A tyrosine on one of the target's loops stood out at this site, bordered by both helices of a 63-residue minibinder. The target was a zinc ribbon domain-containing protein from a Candidatus Bathyarchaeota archaeon.

Target sequence: MPEATYLIRGVEDLEALGRWLEQLIRYNGGRVDYSSITAEEVKIRGLIMREAVARAIVFAGPAVAGAGIDMHLVKHEEGALFHIAVMPYYVYSTYVEGQTFYDNQDSNYYWSVLINQIQTYYKLEPTTERITPAPPPTPPSPPGAPPQPVKCPYCGREATYIPQYGRYYCYNCRRYI

Starting binder: NIIKLIKKIKHEVYYNIFNYYADLRRESDDEEDREKLYEKYIKDMDAVHRVFVFLIRIVILLQ

All structures and binding outcomes here were computed, and none was measured. That tyrosine, Y89, lay against the binder's H11, Y14, F18 and M45. Each variant was built from the best design so far, called the reference, and compared with it.

## Variant 1: positions 11 and 22

Against the target, H11W with A22I made for a worse predicted binder. On the first helix, tryptophan reached target V64 but lost histidine's hydrogen bonds to target Y89. Isoleucine pressed more closely on target R45, D70 and M87, and the binder moved. Neither mutation could be blamed alone.

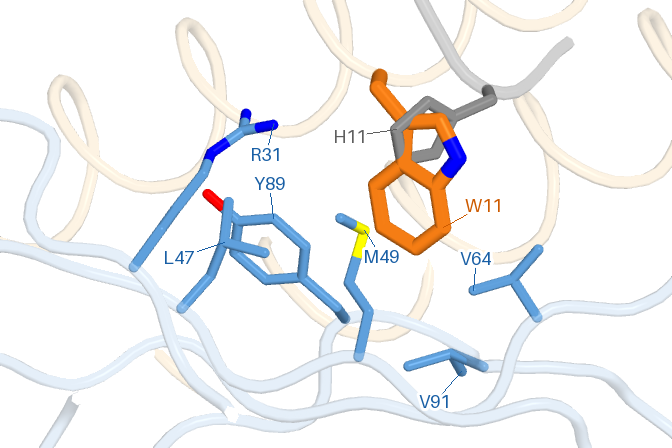
H11W near target M49, V64 and Y89, with the old side chain gray, the new one orange and target residues blue. Dashes in these pictures mark polar contacts in a single prediction; only those that persist from model to model count as bonds in the text.

## Variant 2: position 26

Engineered into the reference, R26Y preserved predicted binding. Late in the first helix, arginine had formed a salt bridge with target D70 while sitting near the like charges of target K43 and R45. Tyrosine rested against K43 and H72 instead, so losing both attraction and repulsion may have balanced out. It was not kept.

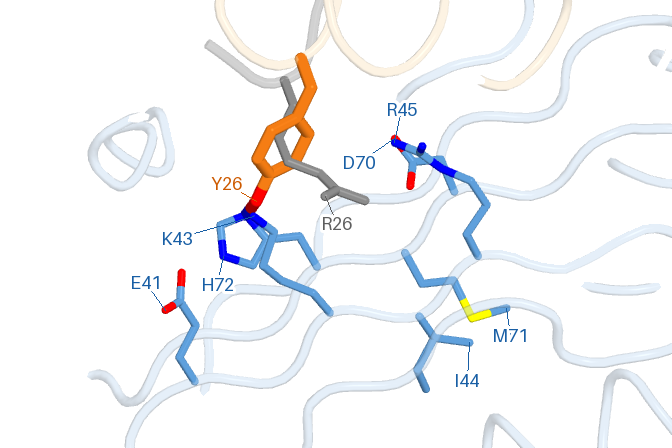
R26Y among target K43, R45, D70 and H72.

## Variant 3: positions 15, 23, 41 and 56

The Y15F, D23M, Y41I and I56M form was predicted to grip the target far less tightly, and could not be placed reliably. It lacked the groups that had bonded to target D33, R45 and the P88 backbone, a plausible combined cost.

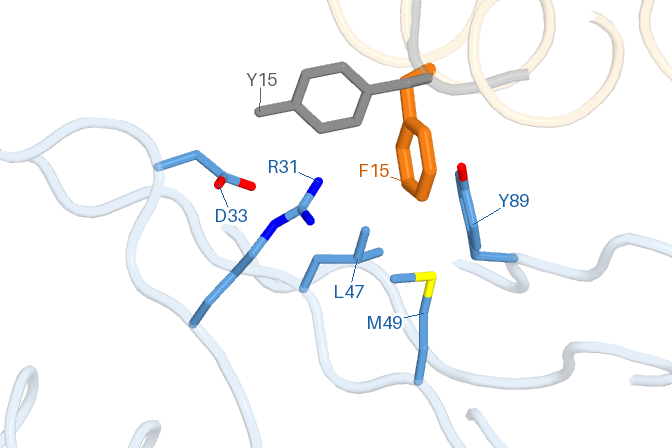
Y15F, laid onto the reference pose, near target D33 and L47.

## Variant 4: positions 10, 18, 26 and 53

With K10Q, F18S, R26L and V53I in place, the binder fell far below the reference in prediction, with no dependable binding arrangement. Serine could hardly replace the phenyl ring nestled among target R45, G68, M87 and Y89, although its share of the loss was unknown.

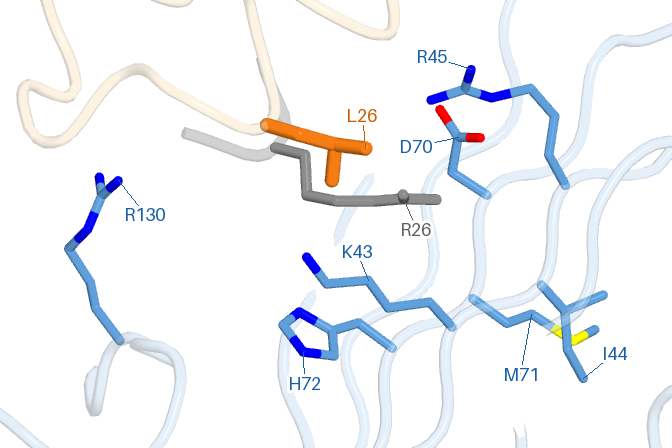
R26L near target K43, R45 and D70.

## Variant 5: positions 18 and 28

F18Y with S28I left predicted binding about unchanged. Tyrosine kept the ring's contacts and added a hydrogen bond to the backbone of target I69. In the binder's loop, isoleucine lost serine's backbone hydrogen bond with target R130. Gain and loss may have cancelled, and the reference stayed.

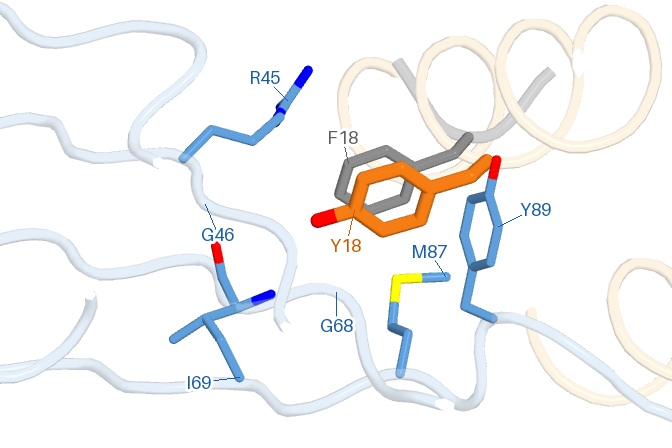
F18Y among target R45, G68, I69, M87 and Y89.

## Variant 6: positions 26 and 41

Introduced together, R26Q and Y41R greatly loosened predicted binding, leaving the binder's position uncertain. Binder Y41, on the second helix, had covered target M87 and P88 and bonded to the P88 backbone. Since position 26 had tolerated a replacement, losing this ring was the likelier cause.

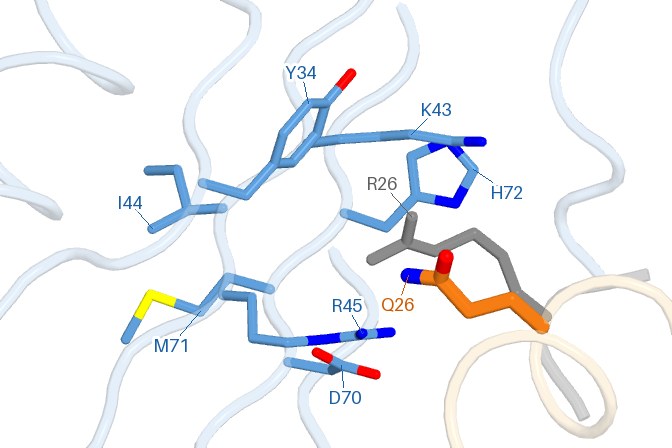
R26Q near target K43, R45 and D70.

## Variant 7: position 25

The R25N form was predicted to grip the target more tightly and became the reference. Arginine had lain along target M1 and M87 and formed a salt bridge with E3. Asparagine hydrogen-bonded to E3 instead, while binder H11 gained a bond to target Y90. A compact polar side chain perhaps let the first helix seat better.

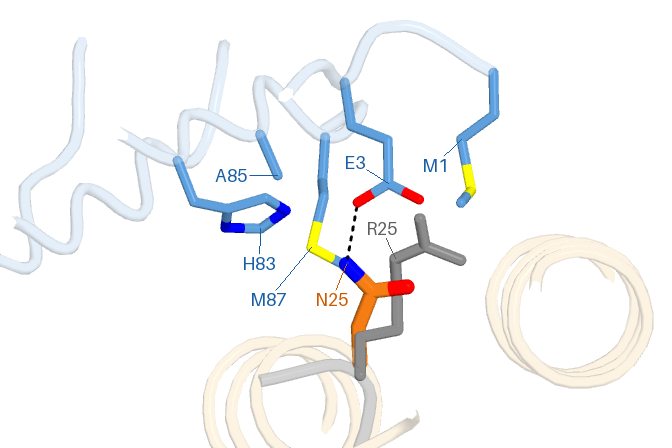
R25N near target M1, E3 and M87.

## Variant 8: positions 22, 35, 38 and 56

With A22T, E35K, Y38H and I56V in place, the binder underperformed the reference by a wide predicted margin. Histidine still touched target M1 and P88, and threonine added R45 and M87. However, the binder shifted, and its I42 left target P88 and V91. The contacts identified no single cause.

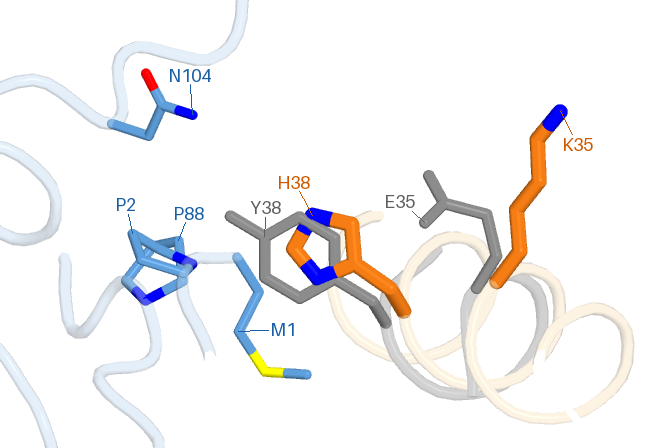
Y38H and E35K, with target M1, P2 and P88.

## Variant 9: positions 10, 15, 22 and 49

K10E, Y15F, A22D and H49I made for a far worse predicted binder, with no trustworthy placement. Aspartate put a negative charge where alanine had touched target D70, inviting repulsion. The variant also lost the hydroxyl bonded to target D33 and the histidine against target Y92.

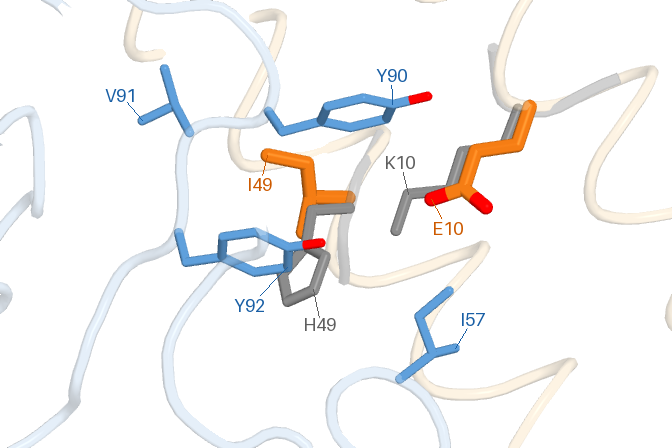
H49I and K10E, laid onto the reference pose, near target Y90 and Y92.

## Variant 10: positions 45 and 46

Added to the reference, M45W and D46W weakened predicted binding. On the second helix, W45 exchanged target V91 for Y90, and W46 gave up aspartate's hydrogen bonds to target S93. The binder moved and its H11 lost hold of target Y89, suggesting that two adjacent indoles were too bulky.

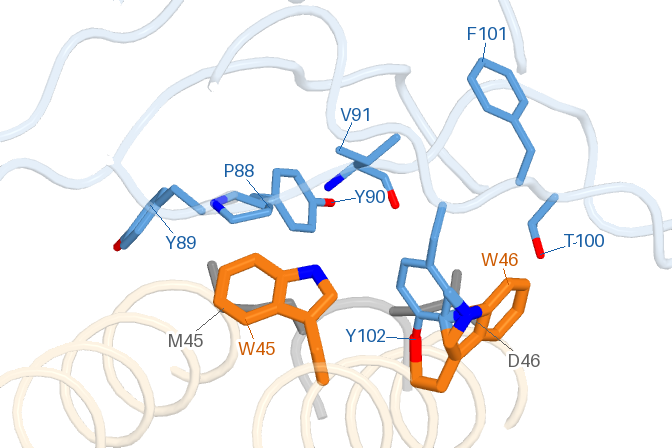
D46W and M45W beside target Y89, Y90, T100 and Y102.

## Variant 11: positions 18, 23, 34 and 41

The F18S, D23H, R34L and Y41H form was expected to hold the target far more weakly, and no credible complex emerged. It removed or shrank two rings bordering target M87 and abandoned salt bridges to target R45 and E3, any of which could have mattered.

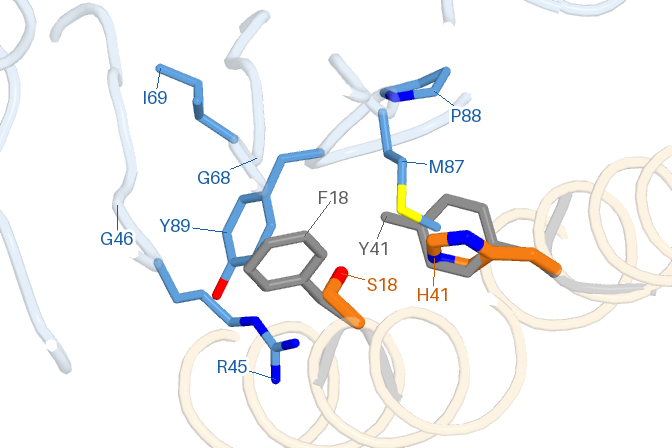
F18S and Y41H, laid onto the reference pose, around target M87, P88 and Y89.

## Variant 12: position 26

With R26Y in place, now alongside R25N, the binder roughly matched the reference in prediction. Tyrosine traded the salt bridge with target D70 for contacts with H83, I131 and P133, and its backbone bonded to target R130. These extra contacts brought no clear benefit, so arginine stayed.

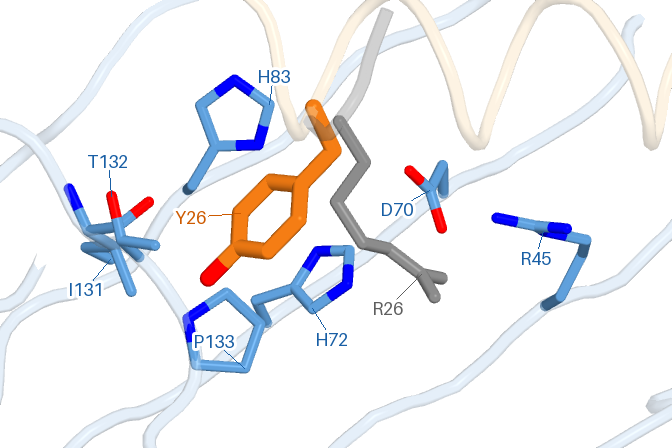
R26Y near target H72, H83, I131 and P133.

## Variant 13: positions 14, 22, 27 and 50

Y14S, A22V, E27Y and R50K made for a better predicted binder, and all were carried forward. Glutamate 27, at the end of the first helix, had had no lasting partner, whereas tyrosine met target P133, Y165 and Y176. Valine extended alanine's contact with target D70 to R45 and M87. Serine kept target Y89 but lost Y90, and lysine retained the bond to target S93. The new aromatic contact was a plausible contributor, though never isolated.

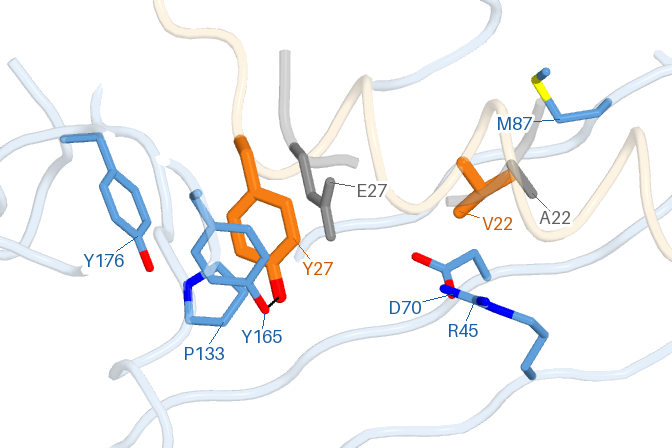
E27Y and A22V, with target R45, D70, M87, P133, Y165 and Y176.

## Variant 14: positions 11, 18, 19 and 53

Built into this reference, H11R, F18Y, N19M and V53T sharply loosened predicted binding, and the docking became unreliable. Binder H11 had hydrogen-bonded to target R31 and Y89, and binder N19 to target R45. Arginine might have repelled R31, and methionine lacked asparagine's bonding amide.

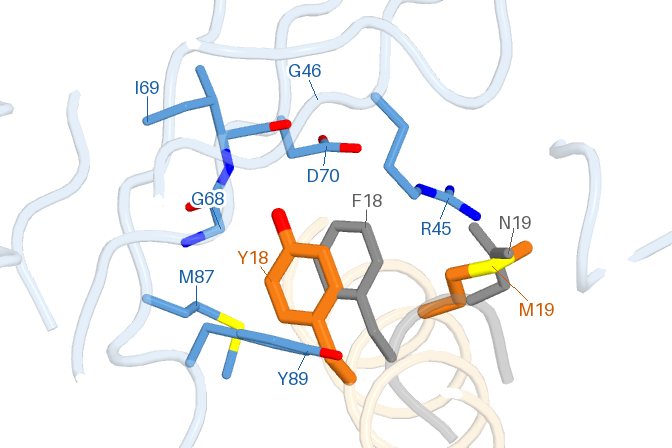
F18Y and N19M near target R45, G68, M87 and Y89.

## Variant 15: positions 19 and 38

The N19D and Y38V form was predicted to grip far less tightly. Aspartate turned a hydrogen bond with target R45 into a salt bridge. Valine reached only target M1, where tyrosine had also covered P2, M87 and P88. That lost coverage seemed the likelier cost, although the mutations were not separated.

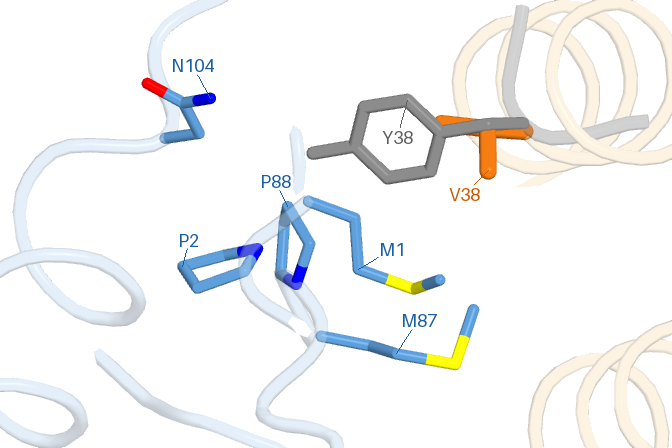
Y38V beside target M1, P2, M87 and P88.

## Variant 16: positions 42 and 57

With I42L and R57K in place, the binder outperformed the reference in prediction and replaced it. Leucine touched target V91 and Y102, as isoleucine had, and position 57 remained without a partner. Binder Y20 and D23 gained hydrogen bonds to target Y165, but the local contacts did not explain why.

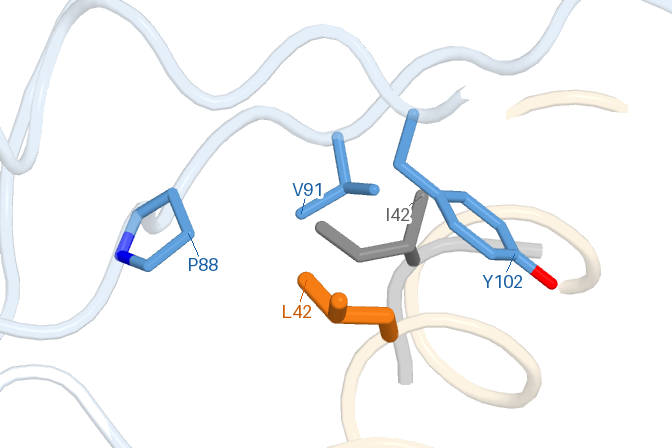
I42L beside target P88, V91 and Y102.

## Variant 17: positions 24, 38, 41 and 42

L24I, Y38M, Y41W and L42Y made for a much poorer predicted binder that could not be positioned convincingly. Three mutations reshaped the second helix's face against target M87, P88 and V91. The other altered a leucine touching target Y165, R167 and Y176. Their effects could not be untangled.

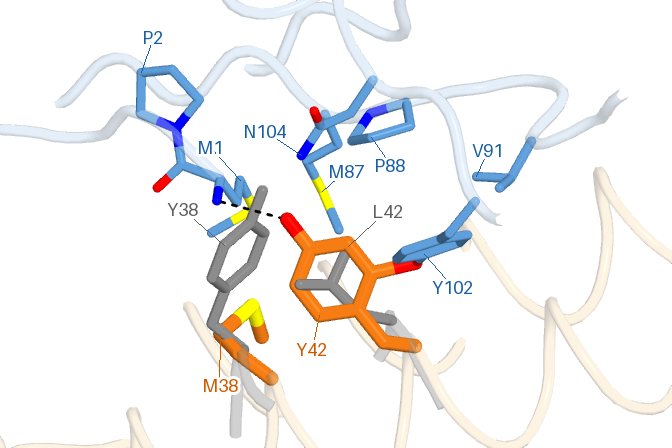
Y38M and L42Y near target M1, M87, P88, V91 and Y102.

## Variant 18: position 42

Engineered in alone, L42Y greatly weakened predicted binding. Tyrosine added target P88 and N104 to leucine's contacts with V91 and Y102. Yet binder L24, R26 and D29 lost contacts with target R167, P133 and T132, respectively. The larger ring may have wedged the binder out of its best fit.

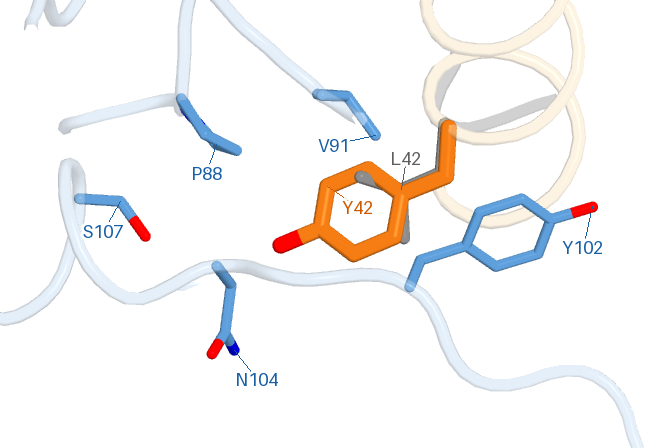
L42Y among target P88, V91, Y102 and N104.

## Variant 19: position 18

The F18L form was predicted to grip the target less tightly. Leucine kept target G68, M87 and Y89 but no longer reached R45, and binder Y20 lost target Y165. Since tyrosine had been tolerated here in variant 5, a flat ring against the arginine appeared to be useful.

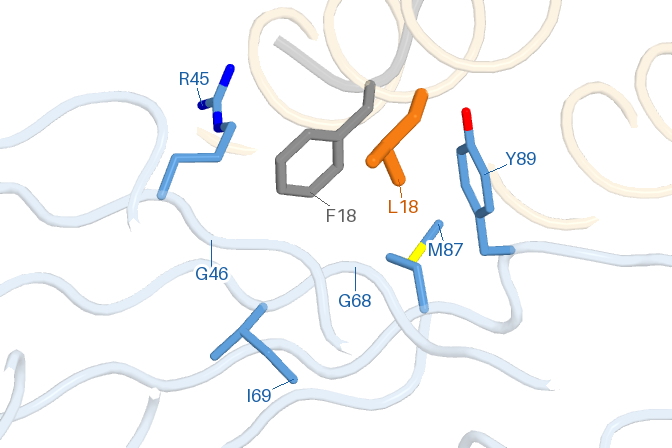
F18L among target R45, G68, M87 and Y89.

## What the predictions favored

The best design was variant 16, carrying Y14S, A22V, R25N, E27Y, I42L, R50K and R57K. It was predicted to bind far better than the starting binder, with a confidently modelled interface.

Final binder: NIIKLIKKIKHEVSYNIFNYYVDLNRYSDDEEDREKLYEKYLKDMDAVHKVFVFLIKIVILLQ

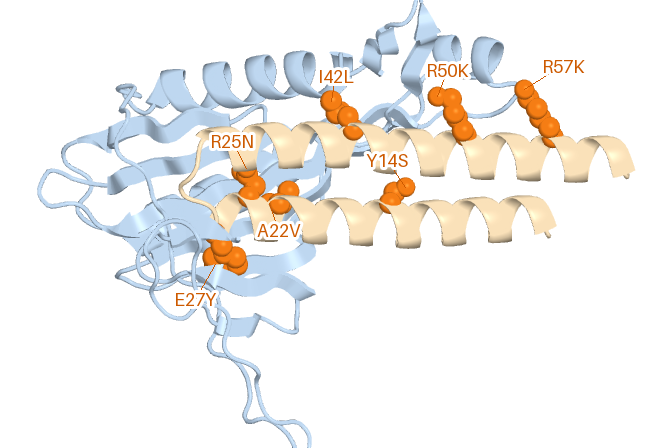
The final complex, with the target pale blue, the binder pale orange and side chains that differ from the start as orange spheres.

The predictions favored a ring at binder position 18, between target R45 and Y89, and an aliphatic residue at 42, against target V91 and Y102. Single mutations supported both, as they did a short polar residue at 25, facing target E3. Position 26 accepted arginine or tyrosine.

Evidence from combined mutations favored keeping binder Y38 and Y41 over target M87 and P88, with V22 beside target M87 and Y27 against target P133, Y165 and Y176. It also supported keeping the polar binder residues H11, Y15, D23 and D46, which bonded to target Y89, D33, R45 and S93, respectively.

The changes to avoid were tyrosine at binder position 42 and loss of the ring at 18. Less certainly, the predictions disfavored smaller residues at 38, paired tryptophans at 45 and 46, and a negative charge at 22, beside target D70.